Biochemist: What are the two sequences?

Structural biologist: The target is a bacterial DUF5519 family protein: MSNLKLNLVTALERIPGITHQPWPERDDGFSTIHFHDREIAHFHNFNEIDLRLGRRLIKQEKLTPPTDSIHHPKRSANSQFLEMRFTQTQDIQRIVHLVKLLTGMAGA

The starting design is a 75-residue minibinder: SDRRFARVLLRMAEQTAADAGELDSDDLRFKLKNHRYSFRYFARYMTRREYRRTRRALRRIARQLERLERAEAAA

Biochemist: And the site?

Structural biologist: Target strands contribute Gln21, His34, Arg38, Glu39, His42, Arg52 and Phe81. One loop supplies Trp23, Pro24, Glu25 and Arg26, and another stretches from His71 to Gln80. The binder meets this surface with two helices and their connecting loop. All structures and effects here are computed by comparing predicted complexes, and none is measured.

Biochemist: What does Glu22Leu do, in the binder's first helix?

Structural biologist: It is computed to be favorable. The glutamate forms a salt bridge with target Arg52, whereas leucine only grazes Arg52 and Gln80. Elsewhere, binder Asp27 gains a hydrogen bond to target Ser79 and no longer sits close to the like-charged Asp50. The benefit may come from such adjustments, since leucine's own contacts hardly explain it. This mutant becomes the running best.

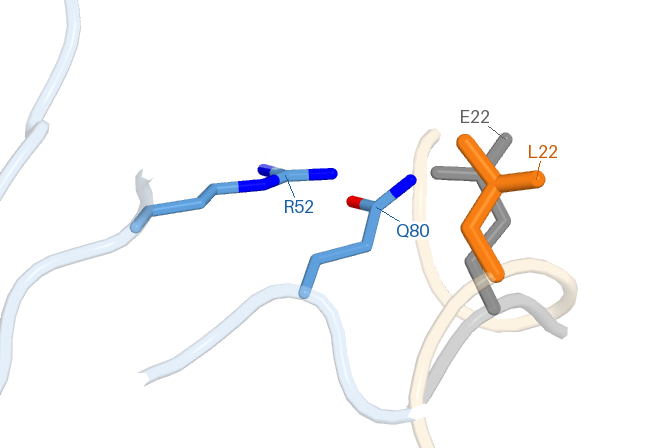
Glu22Leu beside target Arg52 and Gln80, with the old side chain gray, the new one orange and target residues blue. In every panel, a dashed line is a polar contact in that particular model; the text goes by what most predictions agree on, which may be fewer bonds.

Biochemist: What about Ser38Asp, in the second helix?

Structural biologist: That is computed to be strongly unfavorable. Serine rests against target Trp23. Aspartate keeps that contact and adds a salt bridge to Arg26, while binder Phe42 loses its packing on target Pro24. Holding a charge against an aromatic ring may cost more than the bridge returns.

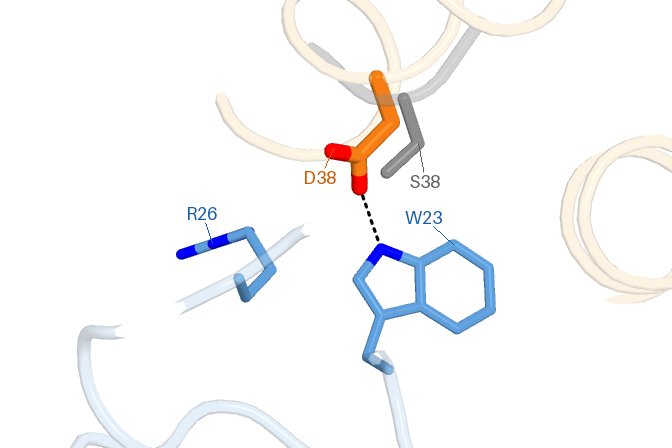
Ser38Asp with target Trp23 and Arg26.

Biochemist: And Asp27Phe, early in that helix?

Structural biologist: The computed effect is strongly unfavorable. Aspartate pairs with target Arg75, hydrogen-bonds to Ser79 and packs on Phe81. Phenylalanine packs on His42 and Phe81 but gives up both polar links, and binder Asp24 loses its bond to the target's Ser76 backbone. The ring may be too bulky here.

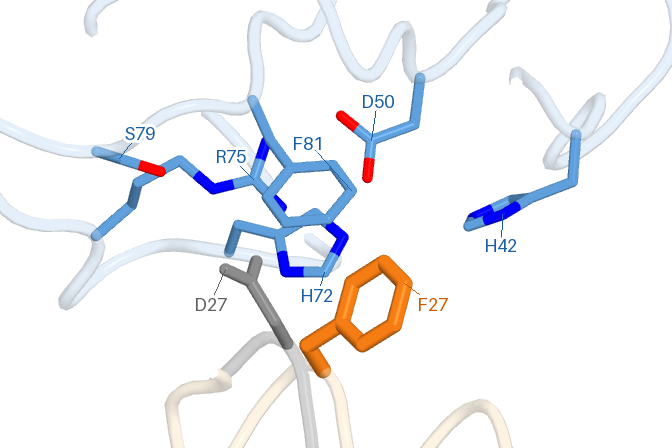
Asp27Phe among target His42, Arg75, Ser79 and Phe81.

Biochemist: How does Lys31Ser fare, a turn farther along?

Structural biologist: It is computed to be neutral. Lysine makes a salt bridge with target Glu39 and leans on Phe81, while serine has no lasting contact. The bridge apparently adds little, perhaps because water competes for both charges. The running best keeps lysine.

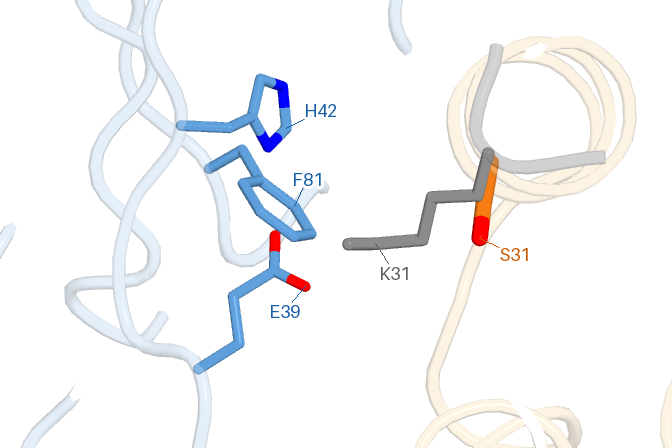
Lys31Ser near target Glu39, His42 and Phe81.

Biochemist: What happens with Asp27Leu?

Structural biologist: The prediction is essentially unchanged. Leucine trades the links to target Arg75 and Ser79 for packing on His72, and still touches Phe81. Binder Asp24 now pairs with Arg75, which may compensate. A nonpolar side chain smaller than phenylalanine seems to fit, but aspartate stays.

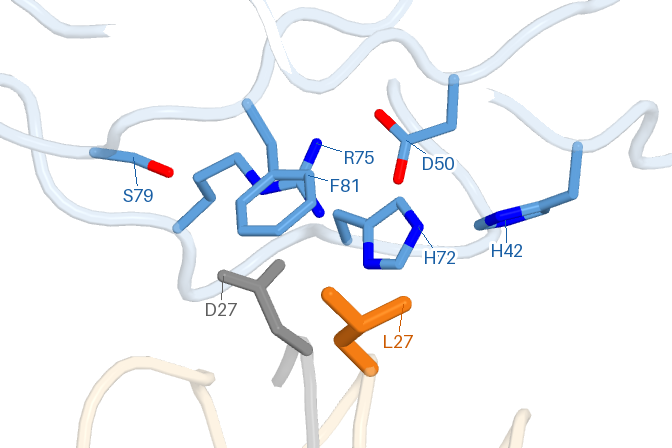
Asp27Leu among target His72, Arg75, Ser79 and Phe81.

Biochemist: And Asn34Trp, midway along the second helix?

Structural biologist: This mutation is computed to be highly unfavorable. Asparagine hydrogen-bonds to target Arg26 and packs on target Phe30. The mutant has no reliable predicted placement, so its contacts are unknown. Plausibly, a large indole cannot fit where a compact amide does.

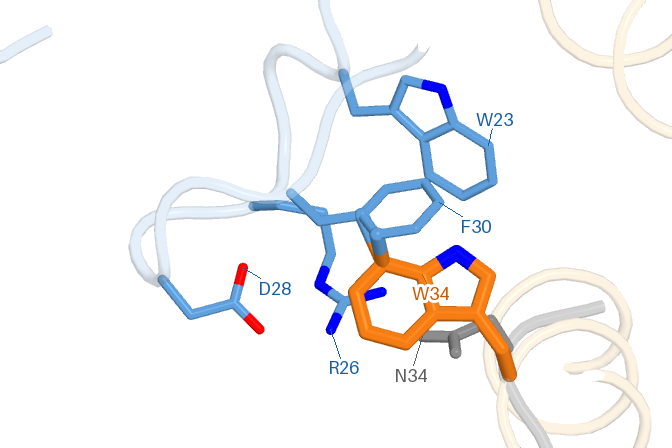
Asn34Trp with target Trp23, Arg26 and Phe30.

Biochemist: What does Arg11Glu do, in the first helix?

Structural biologist: It makes no real computed difference. Arginine packs on target Asp37 and hydrogen-bonds to its backbone, whereas glutamate makes no steady contact. Tolerating a charge reversal suggests that this position is peripheral. Arginine is retained.

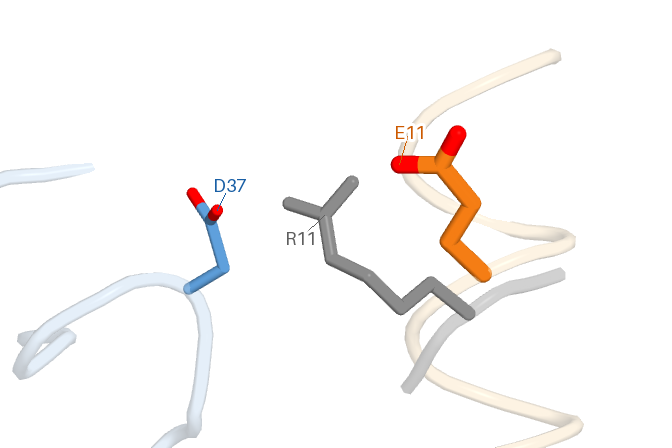
Arg11Glu beside target Asp37.

Biochemist: And Gln15Tyr, one turn on?

Structural biologist: That comes out neutral in the prediction. Glutamine's hydrogen bond to the target's Asp37 backbone gives way to tyrosine packing on Arg38, and binder Asp19 loses its bridge to that arginine. The gains and losses may cancel, and glutamine stays.

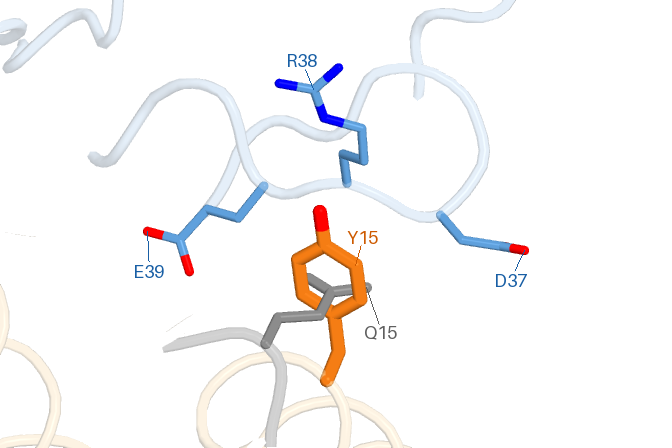
Gln15Tyr with target Asp37, Arg38 and Glu39.

Biochemist: What about Met12Lys, in the same helix?

Structural biologist: It is computed to be strongly unfavorable. Methionine packs on target Trp23 and His34, and with lysine the binder cannot be placed confidently. The two side chains are similar in length, so the likely problem is burying a charge against those rings.

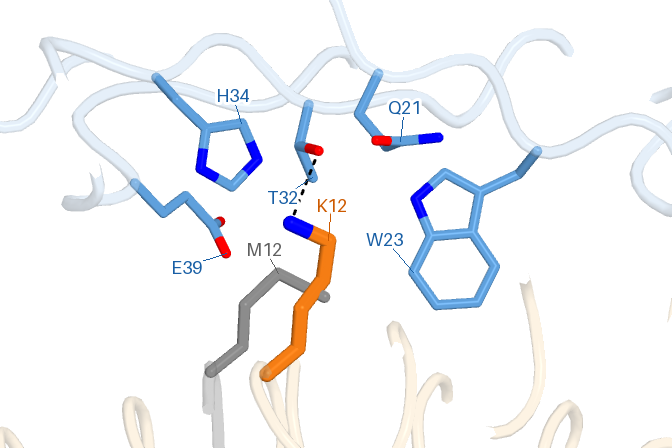
Met12Lys among target Trp23, Thr32 and His34.

Biochemist: How does Asp26Lys do, near the start of the second helix?

Structural biologist: It is computed to be unfavorable, though less severely than Met12Lys. Aspartate packs on target His72, Lys74 and Arg75 and hydrogen-bonds to the backbone of the latter two. Lysine merely brushes Lys74. It cannot accept hydrogen bonds, and this basic loop probably repels it.

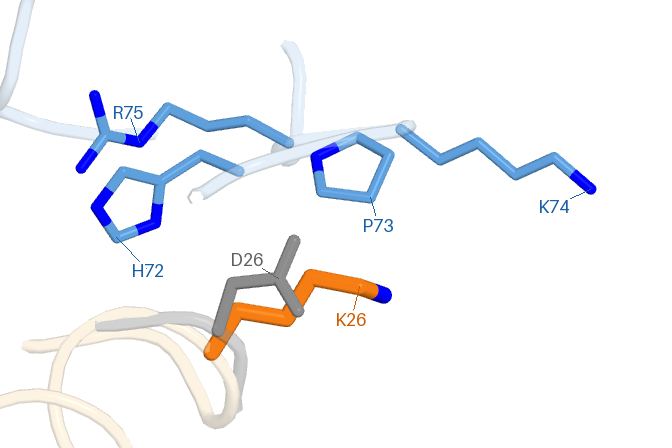
Asp26Lys against target His72, Pro73, Lys74 and Arg75.

Biochemist: And Asp19Tyr, late in the first helix?

Structural biologist: The computed effect is large and unfavorable. Aspartate forms salt bridges with both target Arg38 and Arg52, while the tyrosine mutant yields no trustworthy complex. A small acid seems well suited to those arginines, and tyrosine both removes the charge and adds bulk.

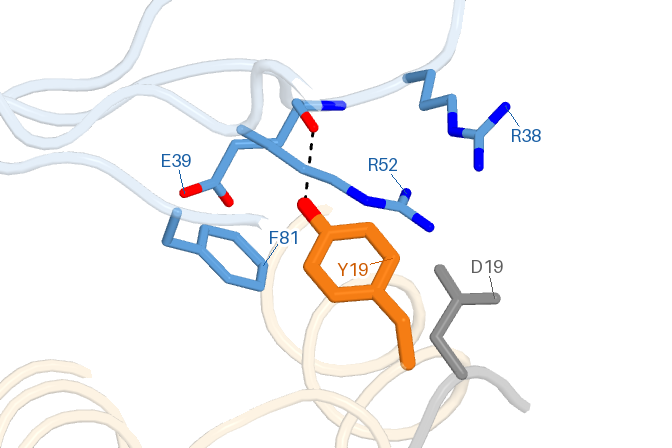
Asp19Tyr with target Arg38, Glu39, Arg52 and Phe81.

Biochemist: What does Asp27Gly do?

Structural biologist: It is computed to be neutral. Glycine loses the links to target Arg75 and Ser79 and scarcely reaches Phe81, while binder Asp24 takes up a hydrogen bond to Ser79. As with leucine, the aspartate looks dispensable, which points to bulk as the trouble with phenylalanine. The running best is unchanged.

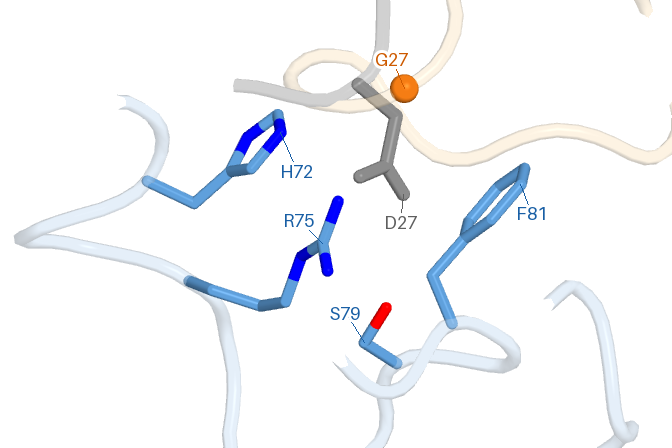
Asp27Gly near target His72, Arg75, Ser79 and Phe81.

Biochemist: And Asp27Lys?

Structural biologist: That one is computed to be strongly unfavorable, with no dependable binding arrangement. Losing aspartate's contacts with target Arg75 and Ser79 is unlikely to be the cause, because leucine and glycine lose them too. A long, positive side chain beside Arg75 is the likelier reason.

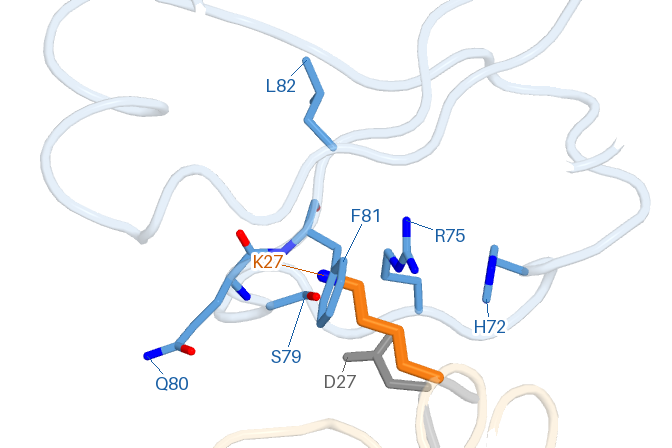
Asp27Lys, laid onto the earlier design's pose, with target His72, Arg75, Ser79 and Phe81.

Biochemist: What about Phe30His, in the binder's second helix?

Structural biologist: The computed result barely moves. The binder's phenylalanine packs on the target's own Phe30 and on His42, His44, His71 and His72. Histidine keeps His42, His71 and His72, so a smaller, more polar ring appears adequate. Phenylalanine stays.

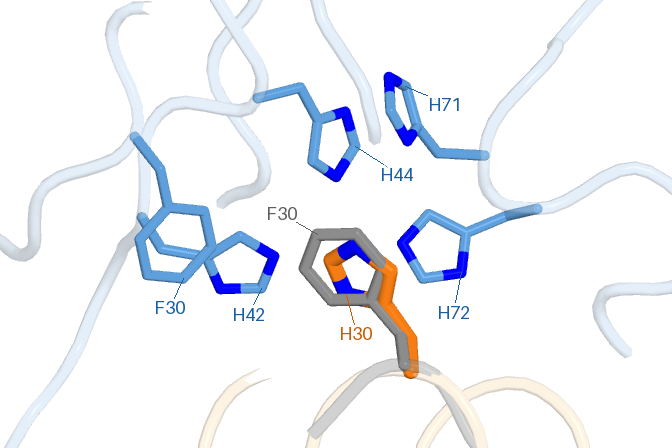
Binder Phe30His among target Phe30, His42, His44, His71 and His72.

Biochemist: How does Leu9Ala fare, in the first helix?

Structural biologist: It is computed to be very unfavorable. Leucine packs on target Trp23, and the alanine mutant has no convincing docked position. A methyl group is probably too short to cover the tryptophan, which fits the idea that this ring needs substantial nonpolar partners.

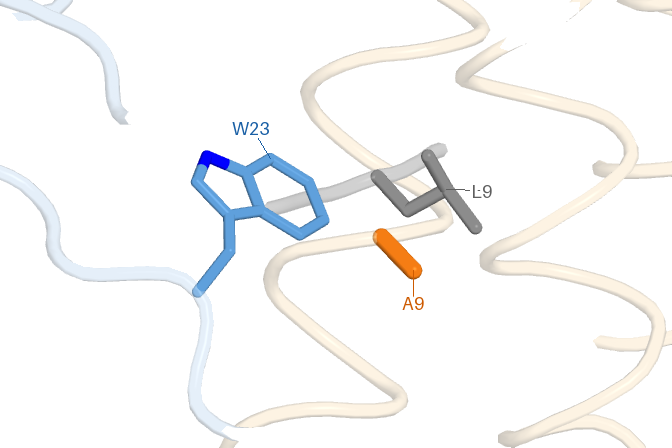
Leu9Ala beside target Trp23.

Biochemist: And Asp19His?

Structural biologist: This is computed to be strongly unfavorable. The aspartate's bridges to target Arg38 and Arg52 are removed, and the mutant's placement is uncertain. Histidine is smaller than tyrosine yet also does badly, suggesting that the negative charge matters, although either ring could also crowd the site.

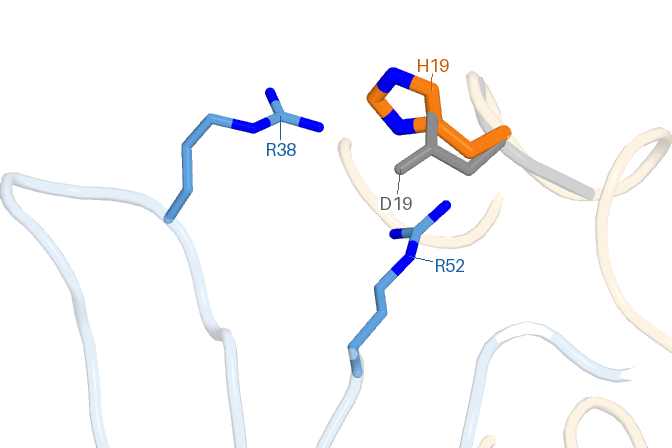
Asp19His, laid onto the earlier design's pose, with target Arg38 and Arg52.

Biochemist: What does Asp24Glu do, in the connecting loop?

Structural biologist: The mutation is computed to be favorable. Aspartate packs on target Ser76 and hydrogen-bonds to its backbone. Glutamate keeps both contacts and adds a bond to the serine's side chain, presumably through its extra reach. Binder Leu22 also gains a backbone hydrogen bond to target Gln80, though binder Asp26 lets go of Arg75 and Asp27 again lies near target Asp50. This becomes the running best, carrying Glu22Leu and Asp24Glu.

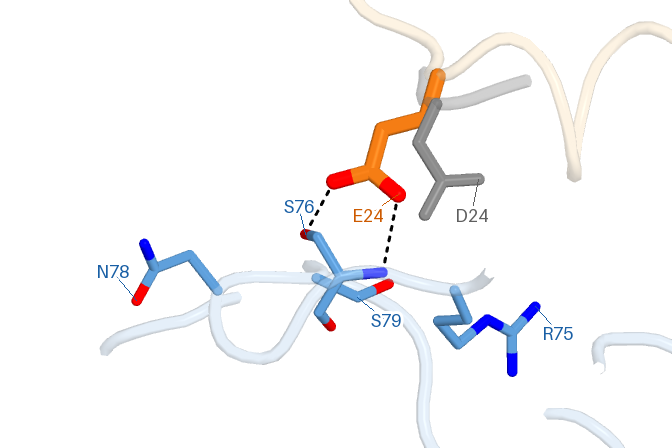
Asp24Glu with target Arg75, Ser76, Asn78 and Ser79.

Biochemist: What does Phe30His do on that background?

Structural biologist: It is again computed to be neutral. Histidine packs on all four target histidines that phenylalanine touches and hydrogen-bonds to His42, but misses target Phe30. The new bond may simply offset the lost packing, and the binder keeps phenylalanine.

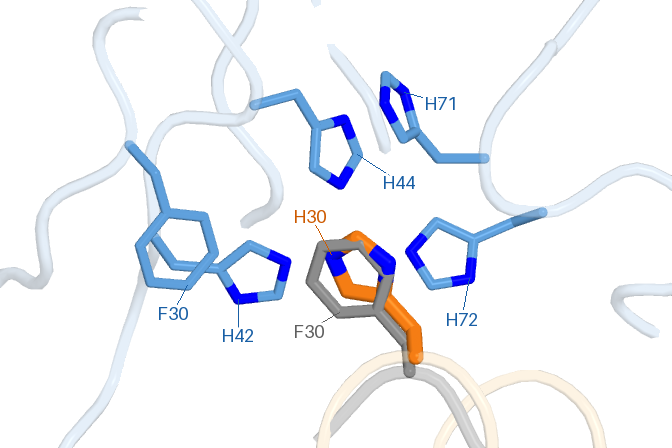
Binder Phe30His with target Phe30, His42, His44, His71 and His72.

Biochemist: And His35Arg, in the second helix?

Structural biologist: No appreciable change is computed. Histidine only skims target Trp23, while arginine forms a salt bridge with Glu39, and binder Ser38 loses its contact with Trp23. As at position 31, pairing with Glu39 seems to be worth little. Histidine stays.

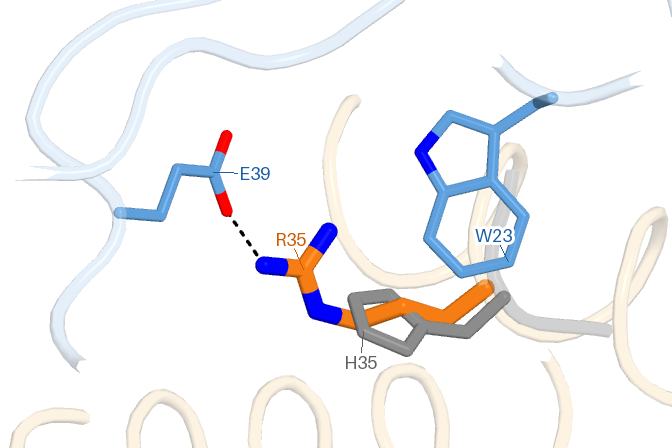
His35Arg with target Trp23 and Glu39.

Biochemist: Which design is best overall?

Structural biologist: The one with Glu22Leu and Asp24Glu. It is computed to be far more favorable than the start, and its interface is predicted with confidence: SDRRFARVLLRMAEQTAADAGLLESDDLRFKLKNHRYSFRYFARYMTRREYRRTRRALRRIARQLERLERAEAAA

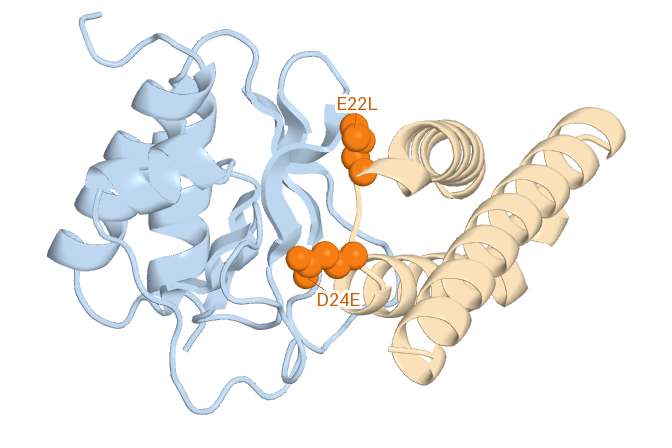
The whole final complex, with the target pale blue, the binder pale orange and the side chains that differ from the start as orange spheres.

Biochemist: So what does this target want from a binder?

Structural biologist: The predictions favor sizeable nonpolar side chains against target Trp23, as binder Leu9 and Met12 provide, and an acid at binder position 19 to meet target Arg38 and Arg52. Along the target loop from His72 to Ser76, they favor hydrogen-bond acceptors, with aspartate at binder position 26 and glutamate at 24. Binder position 22 does better with leucine than glutamate, position 34 suits a compact polar residue, and position 30 accepts phenylalanine or histidine against the target's histidines. Binder positions 11, 15, 31 and 35 tolerate the changes tried, and 27 accepts aspartate, leucine or glycine.

Biochemist: And what should a design avoid?

Structural biologist: The predictions disfavor charge against target Trp23 from binder positions 12 or 38, shortening Leu9, lysine at 26 or 27 beside the target's basic loop, and bulky rings at 19, 27 or 34. They also give little reason to add a salt bridge for its own sake, since what surrounds the pair seems to decide its worth.